Aq_178 is a universal stress protein from the thermophilic bacterium Aquifex aeolicus. The site considered here spans two helices and nearby loops, and mixes hydrophobic, polar and charged side chains.

Target sequence: MKVLLVLTDAYSDCEKAITYAVNFSEKLGAELDILAVLEDVYNLERANVTFGLPFPPEIKEESKKRIERRLREVWEKLTGSTEIPGVEYRIGPLSEEVKKFVEGKGYELVVWACYPSAYLCKVIDGLNLASLIVK

Starting minibinder, 93 residues: MSLKEQIKKYAGKEGVKVYEKVEKLLKKKGVELPKTQEEYKKLLKNPEKYDKNIDELFEEIDKIIKERGNLSEEQKDGLFNIFKYIVKRALNQ

Predicted complex (target, then binder):
């Protein structure tokens, strides 16, 4: 069984979703993969081109570091270790990147963080996979 | 060129109306938009802030933008994204 945890930089995350993904994967004996979709980075790159504003070159790395720091914090609390699964990164719209990422990979469950329900409904409707939304 | 002037070039008078309304909203929250390129560059050095209160502020900004029927969807997205980016850093003062 394969489970996918989806994170994004577009909204505040919640530690609870990471906790549930880890606990469910352990209870199910499932492989857990982590996808981080940097939608906010994508939108800022578009805005930089449009507005002629400086694009800070470090923002992608800052977003990755923030996501990985949060993951390490949760992993340490749950397991006593800061060793996390590898994180796959994509830059683009959440729905498009998740749909492309899961194609042919055999995921059975997608765990979504505490994001606004209206934002997620469109993404989930486009997938043929079970979703767990953690609030 | 200032952020307001860049927004005027991007979305005309409708963009400026959005800027002015967002500026008023943020002033009530004790947040000032950068007025010069130097202020914008200083803001970029601030770490991003993430919490539920800032998500609510983003919803208010989105409403201001959506009220402007004369903006394209691309213009609305661009305005929302630049304000969101600024606000995430401005609240960490």
């Amino acid at each position: 069984m394969k489970v996918l945890l989806v994170l994004t930089d577009a909204y505040s995350d919640c530690e609870k979703a990471i906790t549930y993904a880890v606990n469910f994967s352990e209870k199910l004996g499932a492989e857990l993969d982590i996808l981080a979709v940097l939608e906010d980075v994508y939108n800022l790159e578009r805005a930089n081109v449009t507005f002629g504003l400086p694009f800070p070159p470090e923002i992608k790395e800052e977003s990755k570091k923030r996501i990985e720091r949060r993951l390490r914090e949760v992993w340490e609390k749950l397991t006593g270790s800061t060793e996390i699964p590898g994180v796959e990164y994509r830059i683009g719209p959440l729905s498009e990147e998740v749909k492309k990422f899961v194609e042919g990979k055999g995921y059975e469950l997608v765990v979504w963080a505490c994001y606004p329900s209206a934002y997620l409904c469109k993404v989930i409707d486009g997938l043929n996979l079970a979703s767990l939304i953690v609030k | 060129m200032s952020l307001k002037e860049q927004i005027k070039k991007y979305a005309g008078k409708e963009g400026v109306k959005v800027y002015e309304k967002v500026e008023k909203l943020l002033k009530k929250k004790g947040v000032e938009l950068p007025k010069t390129q130097e202020e914008y560059k200083k803001l970029l050095k601030n770490p991003e802030k993430y919490d539920k209160n800032i998500d609510e502020l983003f919803e208010e900004i989105d409403k201001i933008i959506k009220e402007r029927g004369n903006l394209s969807e691309e213009q609305k997205d661009g305005l929302f994204n630049i304000f969101k980016y600024i606000v995430k850093r401005a609240l960490n003062q």

The starting design had no reliably predicted position on the target. Each trial introduced one or two swaps into the parent, the best design at that point. All structures and outcomes came from computation, and none was measured in the laboratory.

## Trial 1: N81T + R89Y

Binder Asn81 and Arg89, both in helix 5, had no assignable contacts. Replacing them with threonine and tyrosine left predicted binding unchanged. The binder's placement remained uncertain, and the starting design stayed the parent.

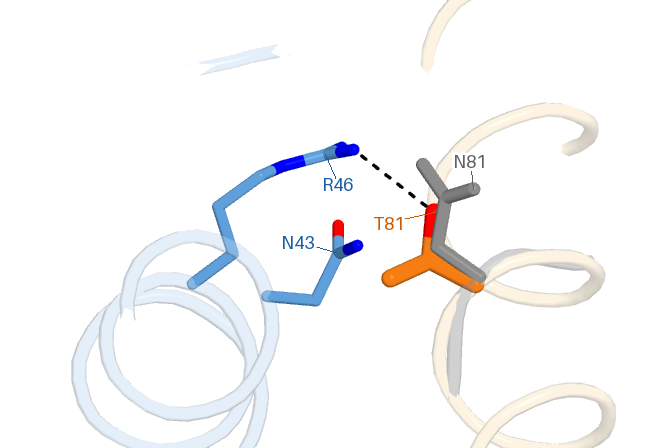
N81T near target Asn43 and Arg46, with the old binder overlaid on the new pose (old side chain gray, new orange, target residues blue). Here and below, any dashes link polar atoms that lie close in one sampled model; some don't hold up in repeat predictions, and the text doesn't count them.

## Trial 2: Y50Q

Glutamine replaced Tyr50, a binder loop residue with no known partner. This made no appreciable difference to predicted binding. There was still no dependable interface to interpret, and the swap was dropped.

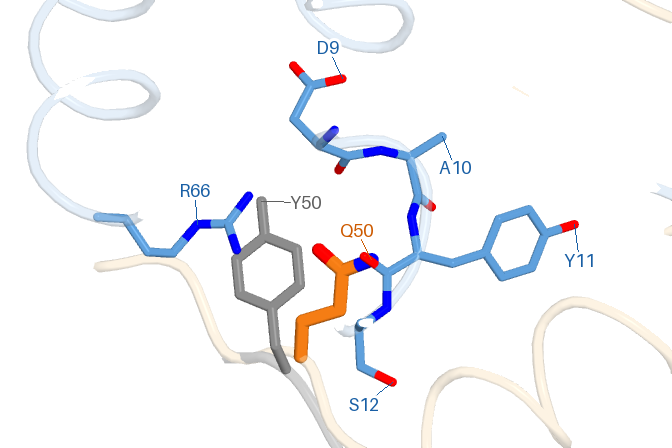
Y50Q beside target Tyr11, Ser12 and Arg66.

## Trial 3: Y10K

In binder helix 1, Tyr10, likewise without defined contacts, became lysine. Predicted binding was greatly improved, and this design became the parent. The binder now adopted a definite position, with Lys10 against target Phe51. Lysine's flexible hydrocarbon stem may have fitted beside that ring where the bulkier tyrosine could not.

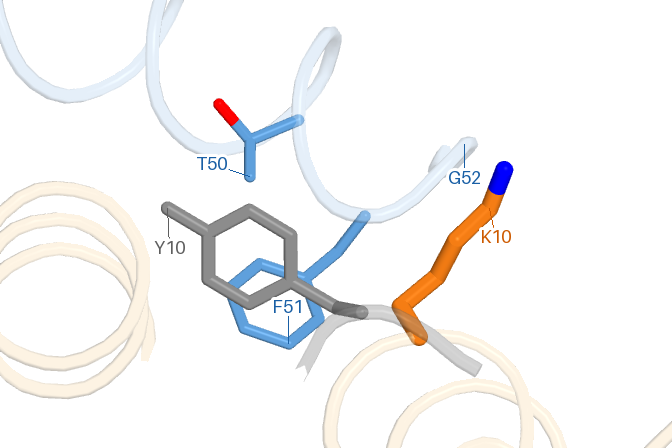
Y10K beside target Thr50, Phe51 and Gly52.

## Trial 4: E48W

Binder loop residue Glu48 formed a salt bridge with target Arg66 and a hydrogen bond from its backbone to the like-charged target Glu62. With tryptophan there, predicted binding was unchanged and the parent was retained. Trp48 lay against target Ala10. New packing and relief of repulsion may have offset the lost bonds.

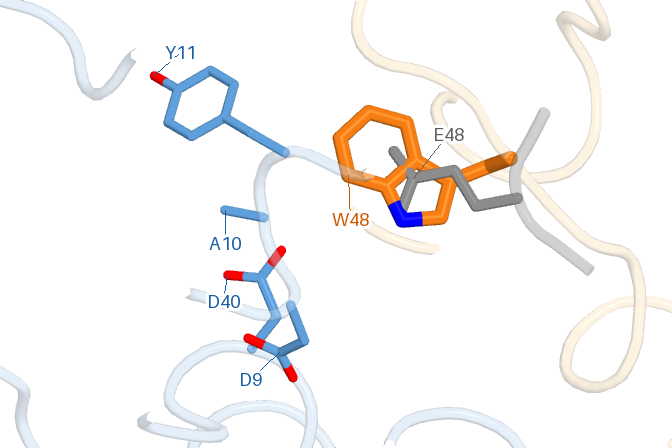
E48W near target Ala10 and Asp40, with the old binder overlaid on the new pose.

## Trial 5: K52N + L79F

Binder Lys52, in a loop, grazed target Ser12, while Leu79 in helix 5 rested on target Phe51. The variant was predicted to bind worse and was discarded. Asn52 made no lasting contact, and Phe79 still met Phe51, but binder Ala11 no longer did. The larger ring may have crowded this cluster, although neither swap was tested alone.

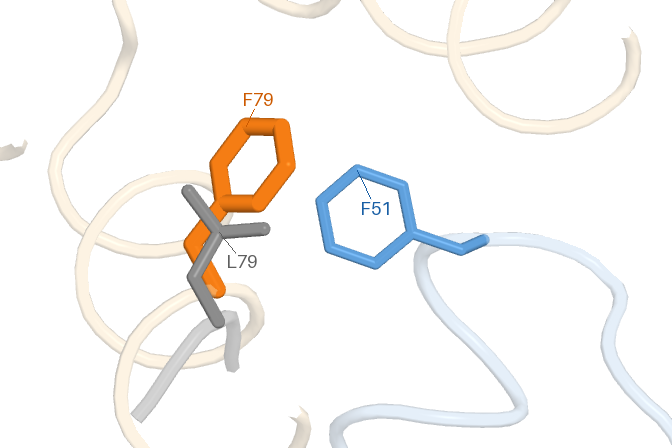
L79F beside target Phe51.

## Trial 6: Q37Y

Gln37 in binder helix 3 lay against target Leu53 and Pro54. Tyrosine left predicted binding about the same and was not kept. It touched only Pro54, while binder Lys45 gained a salt bridge to target Glu58, so gains and losses probably balanced.

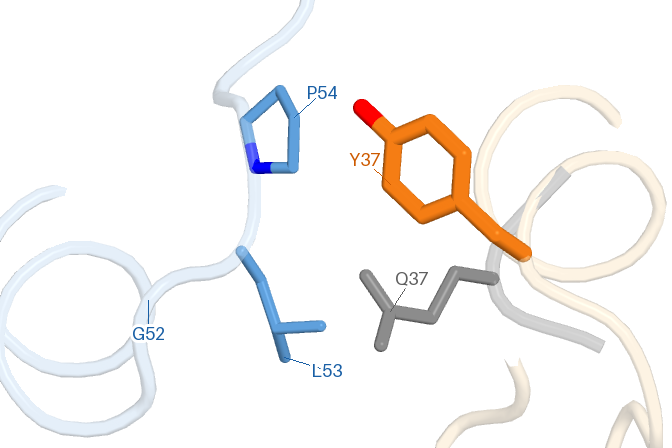
Q37Y beside target Gly52, Leu53 and Pro54.

## Trial 7: K41W + D51H

Lys41 in binder helix 3 touched target Pro54, and loop residue Asp51 paired with target Arg70. Together the swaps reduced predicted binding, so the parent stood. Trp41 spread across target Pro54, Phe55 and Pro56, but His51 found no steady partner, and binder Leu44 left target Pro56 and Ile59. The added aromatic surface apparently did not repay these losses.

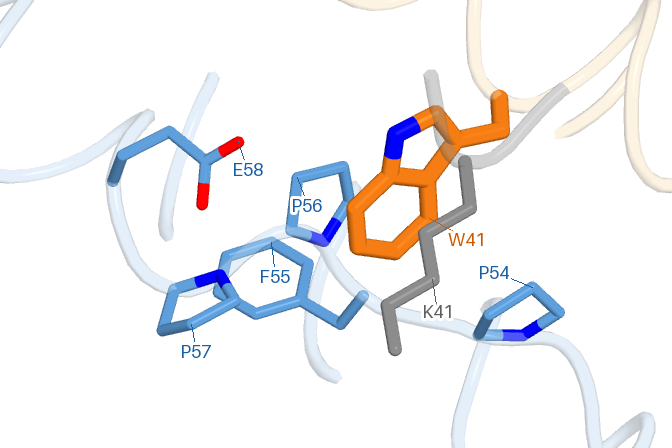
K41W along target Pro54 to Glu58.

## Trial 8: P47Y + K84Y

Binder loop residue Pro47 rested on target Glu62, and Lys84 in helix 5 formed a salt bridge with target Asp40. With tyrosine at both positions, the design was predicted to bind worse and was set aside. Tyr47 reached target Arg66 and hydrogen-bonded to the backbone of target Asp9, whereas Tyr84 only brushed Asp40. Losing the charge pair plausibly contributed.

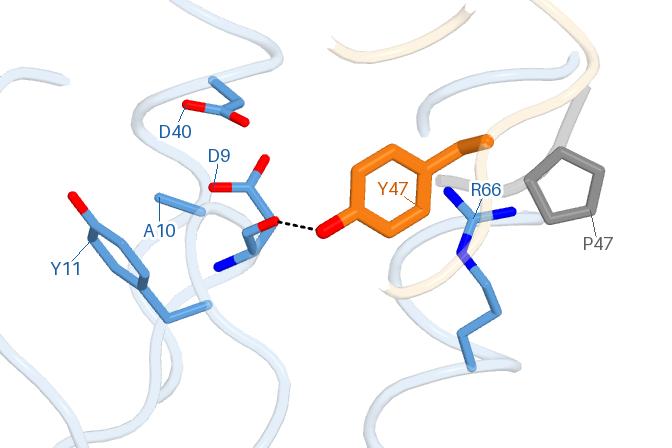
P47Y near target Asp9 and Arg66, with the old binder overlaid on the new pose.

## Trial 9: Q37F + D51S

These swaps replaced binder Gln37, which touched target Leu53 and Pro54, and binder Asp51, the partner of target Arg70. Predicted binding was unchanged, as was the parent. Phe37 kept both contacts, while Ser51 made no persistent one. The Arg70 salt bridge therefore seemed dispensable, unless the phenylalanine compensated for it.

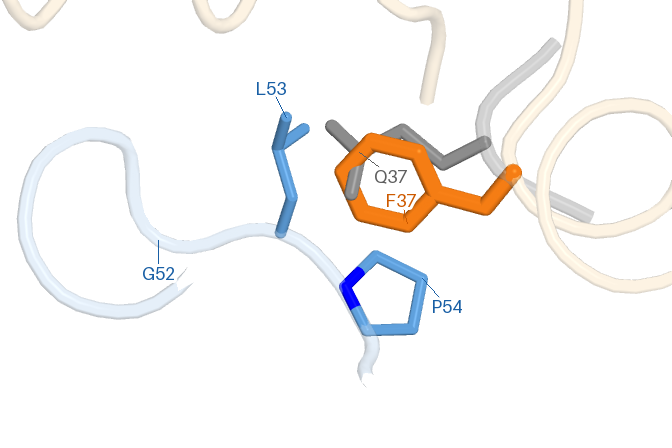
Q37F beside target Gly52, Leu53 and Pro54.

## Trial 10: K84I

Binder Lys84, salt-bridged to target Asp40, was changed to isoleucine. Predicted binding was sharply reduced, and the swap was rejected. The binder could no longer be placed reliably. Like tyrosine, isoleucine offers a carboxylate no positive charge, which suggested that this salt bridge helped anchor helix 5.

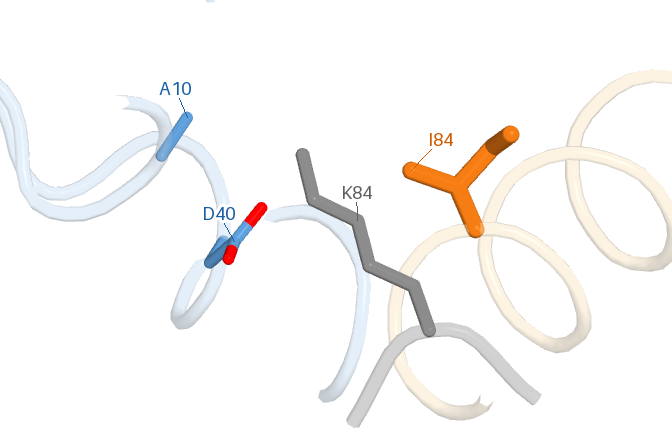
K84I with target Ala10 and Asp40.

## Trial 11: Q75K + Y85W

In binder helix 5, Gln75 skimmed target Phe51, and Tyr85 lay on target Asp40 and Leu44. Lysine and tryptophan slightly improved predicted binding, and both were carried forward. Lys75 settled against Phe51. Trp85 kept the tyrosine's partners, added target Val41 and Ile59, and hydrogen-bonded to the Asp40 backbone. Fuller packing at either position could explain the gain, perhaps tempered by the lost salt bridge between binder Arg89 and target Glu62.

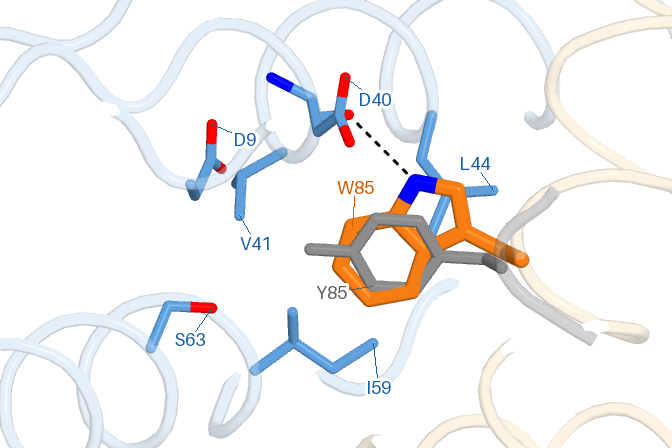
Y85W among target Asp40, Val41, Leu44 and Ile59.

## Trial 12: L44M + K84H

The binder's Leu44, in helix 3, nestled against the target's Leu44, Pro56 and Ile59, while binder Lys84 paired with target Asp40. This variant was predicted to bind far worse and was not retained. No trustworthy placement remained. Histidine is short and mostly neutral, so losing the lysine could have sufficed, leaving methionine's effect unknown.

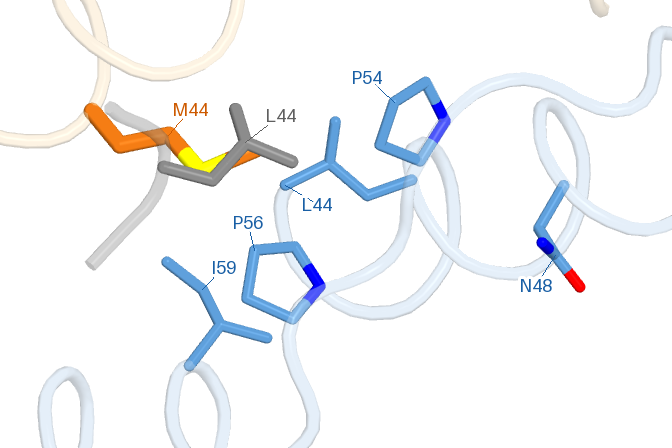
Binder L44M with target Leu44, Pro56 and Ile59.

## Trial 13: L79Y + N81F

Two aromatic residues entered binder helix 5, replacing Leu79, which touched target Phe51, and Asn81, which touched target Asn43. Predicted binding fell steeply, and the parent was kept. Without a credible pose, no contacts explained the fall. A ring at position 79 may again have caused crowding, or phenylalanine may have suited the polar Asn43 poorly.

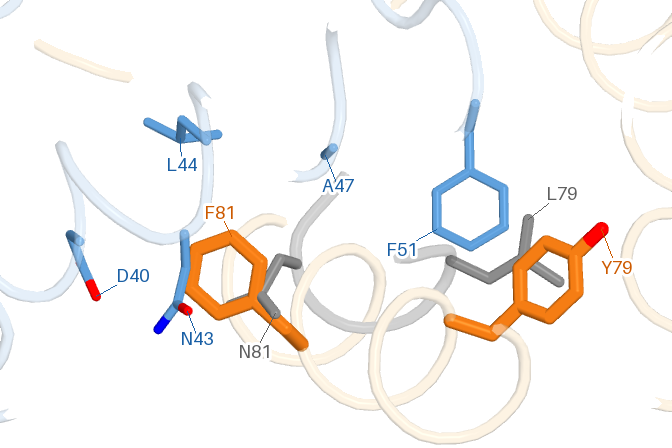
L79Y + N81F with target Asn43, Ala47 and Phe51.

## Trial 14: R89Y

Arg89 in binder helix 5 sat near another positive residue, target Arg66. Tyrosine, now tested alone, reduced predicted binding and was dropped. Tyr89 had no stable contact, and binder Glu48 lost its salt bridge to Arg66. Any relief of repulsion was perhaps outweighed by rearrangement of the binder's loop.

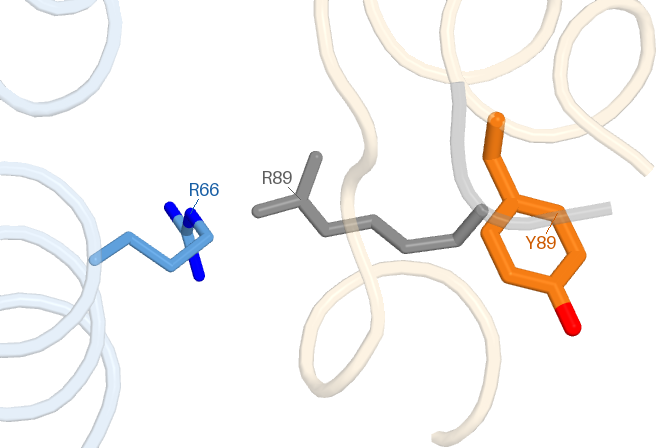
R89Y near target Arg66.

## Trial 15: N70K + N81H

Binder loop residue Asn70 had no regular partner, and Asn81 touched target Asn43. With lysine and histidine in their places, the design was predicted to bind better and became the parent. His81 added a hydrogen bond to Asn43, and binder Arg89 regained its salt bridge with target Glu62. Because Lys70 made no steady contact, histidine's polar ring was the likelier cause, though it was not isolated.

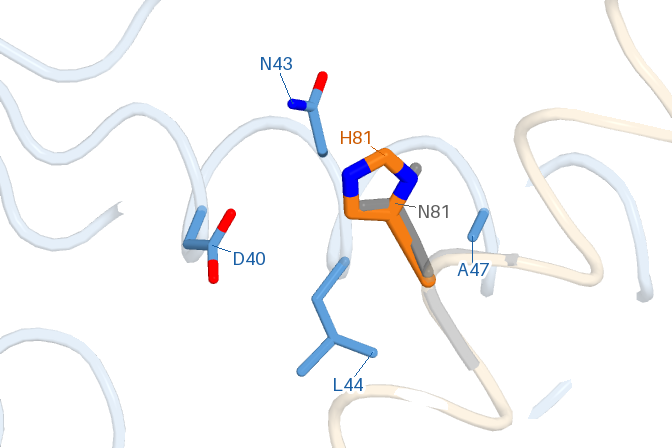
N81H beside target Asp40, Asn43, Leu44 and Ala47.

## Trial 16: Q6W + L44I

Gln6 in binder helix 1 hydrogen-bonded to the backbone of target Phe51 and touched target Leu53, while binder Leu44 met target Leu44, Pro56 and Ile59. The swaps greatly reduced predicted binding and were discarded. Trp6 covered target Phe51 to Leu53 without the hydrogen bond, and Ile44 reached only Pro56. The missing bond, a poorer fit of the β-branched isoleucine, or both may have been responsible.

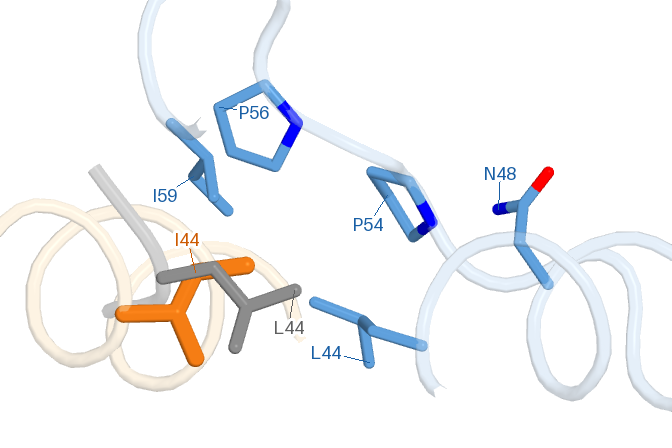
Binder L44I with target Leu44, Pro56 and Ile59.

## The final design and its interface

The best design came from trial 15. It carried Y10K + N70K + Q75K + N81H + Y85W and was predicted to bind far better than the start.

Final sequence: MSLKEQIKKKAGKEGVKVYEKVEKLLKKKGVELPKTQEEYKKLLKNPEKYDKNIDELFEEIDKIIKERGKLSEEKKDGLFHIFKWIVKRALNQ

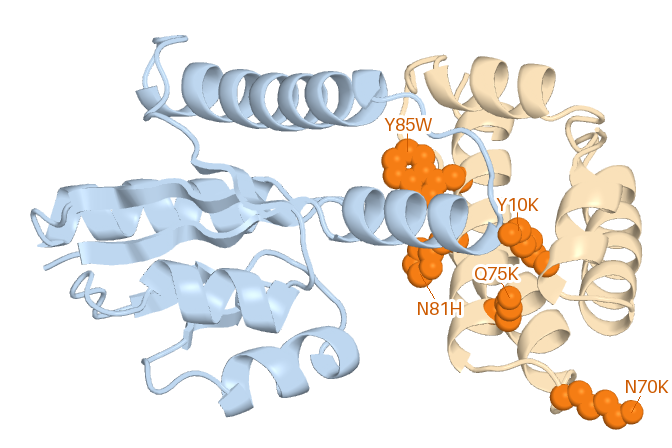
The final complex, with the target pale blue, the binder pale orange and side chains that differ from the start as orange spheres.

The predictions favored surrounding target Phe51 with aliphatic surface, supplied by binder Lys10, Ala11, Lys75, Leu79 and Ile82. Lysine in place of tyrosine at position 10 gave the only large gain. Along binder helix 5, they favored a positive side chain at 84 facing target Asp40 and, on the evidence of paired swaps, a hydrogen-bonding residue at 81 for target Asn43 and a large aromatic at 85 reaching target Val41, Leu44 and Ile59. They also supported keeping binder Arg89 opposite target Glu62, whereas binder positions 37 and 48 accepted aromatics without benefit.

The clearest change to avoid was removing the charge of binder Lys84. Less certainly, since each came with a second swap, the predictions disfavored aromatic rings at binder position 79, loss of the hydrogen bond from binder Gln6, and replacement of binder Leu44 in the hydrophobic patch formed by target Leu44, Pro56 and Ile59.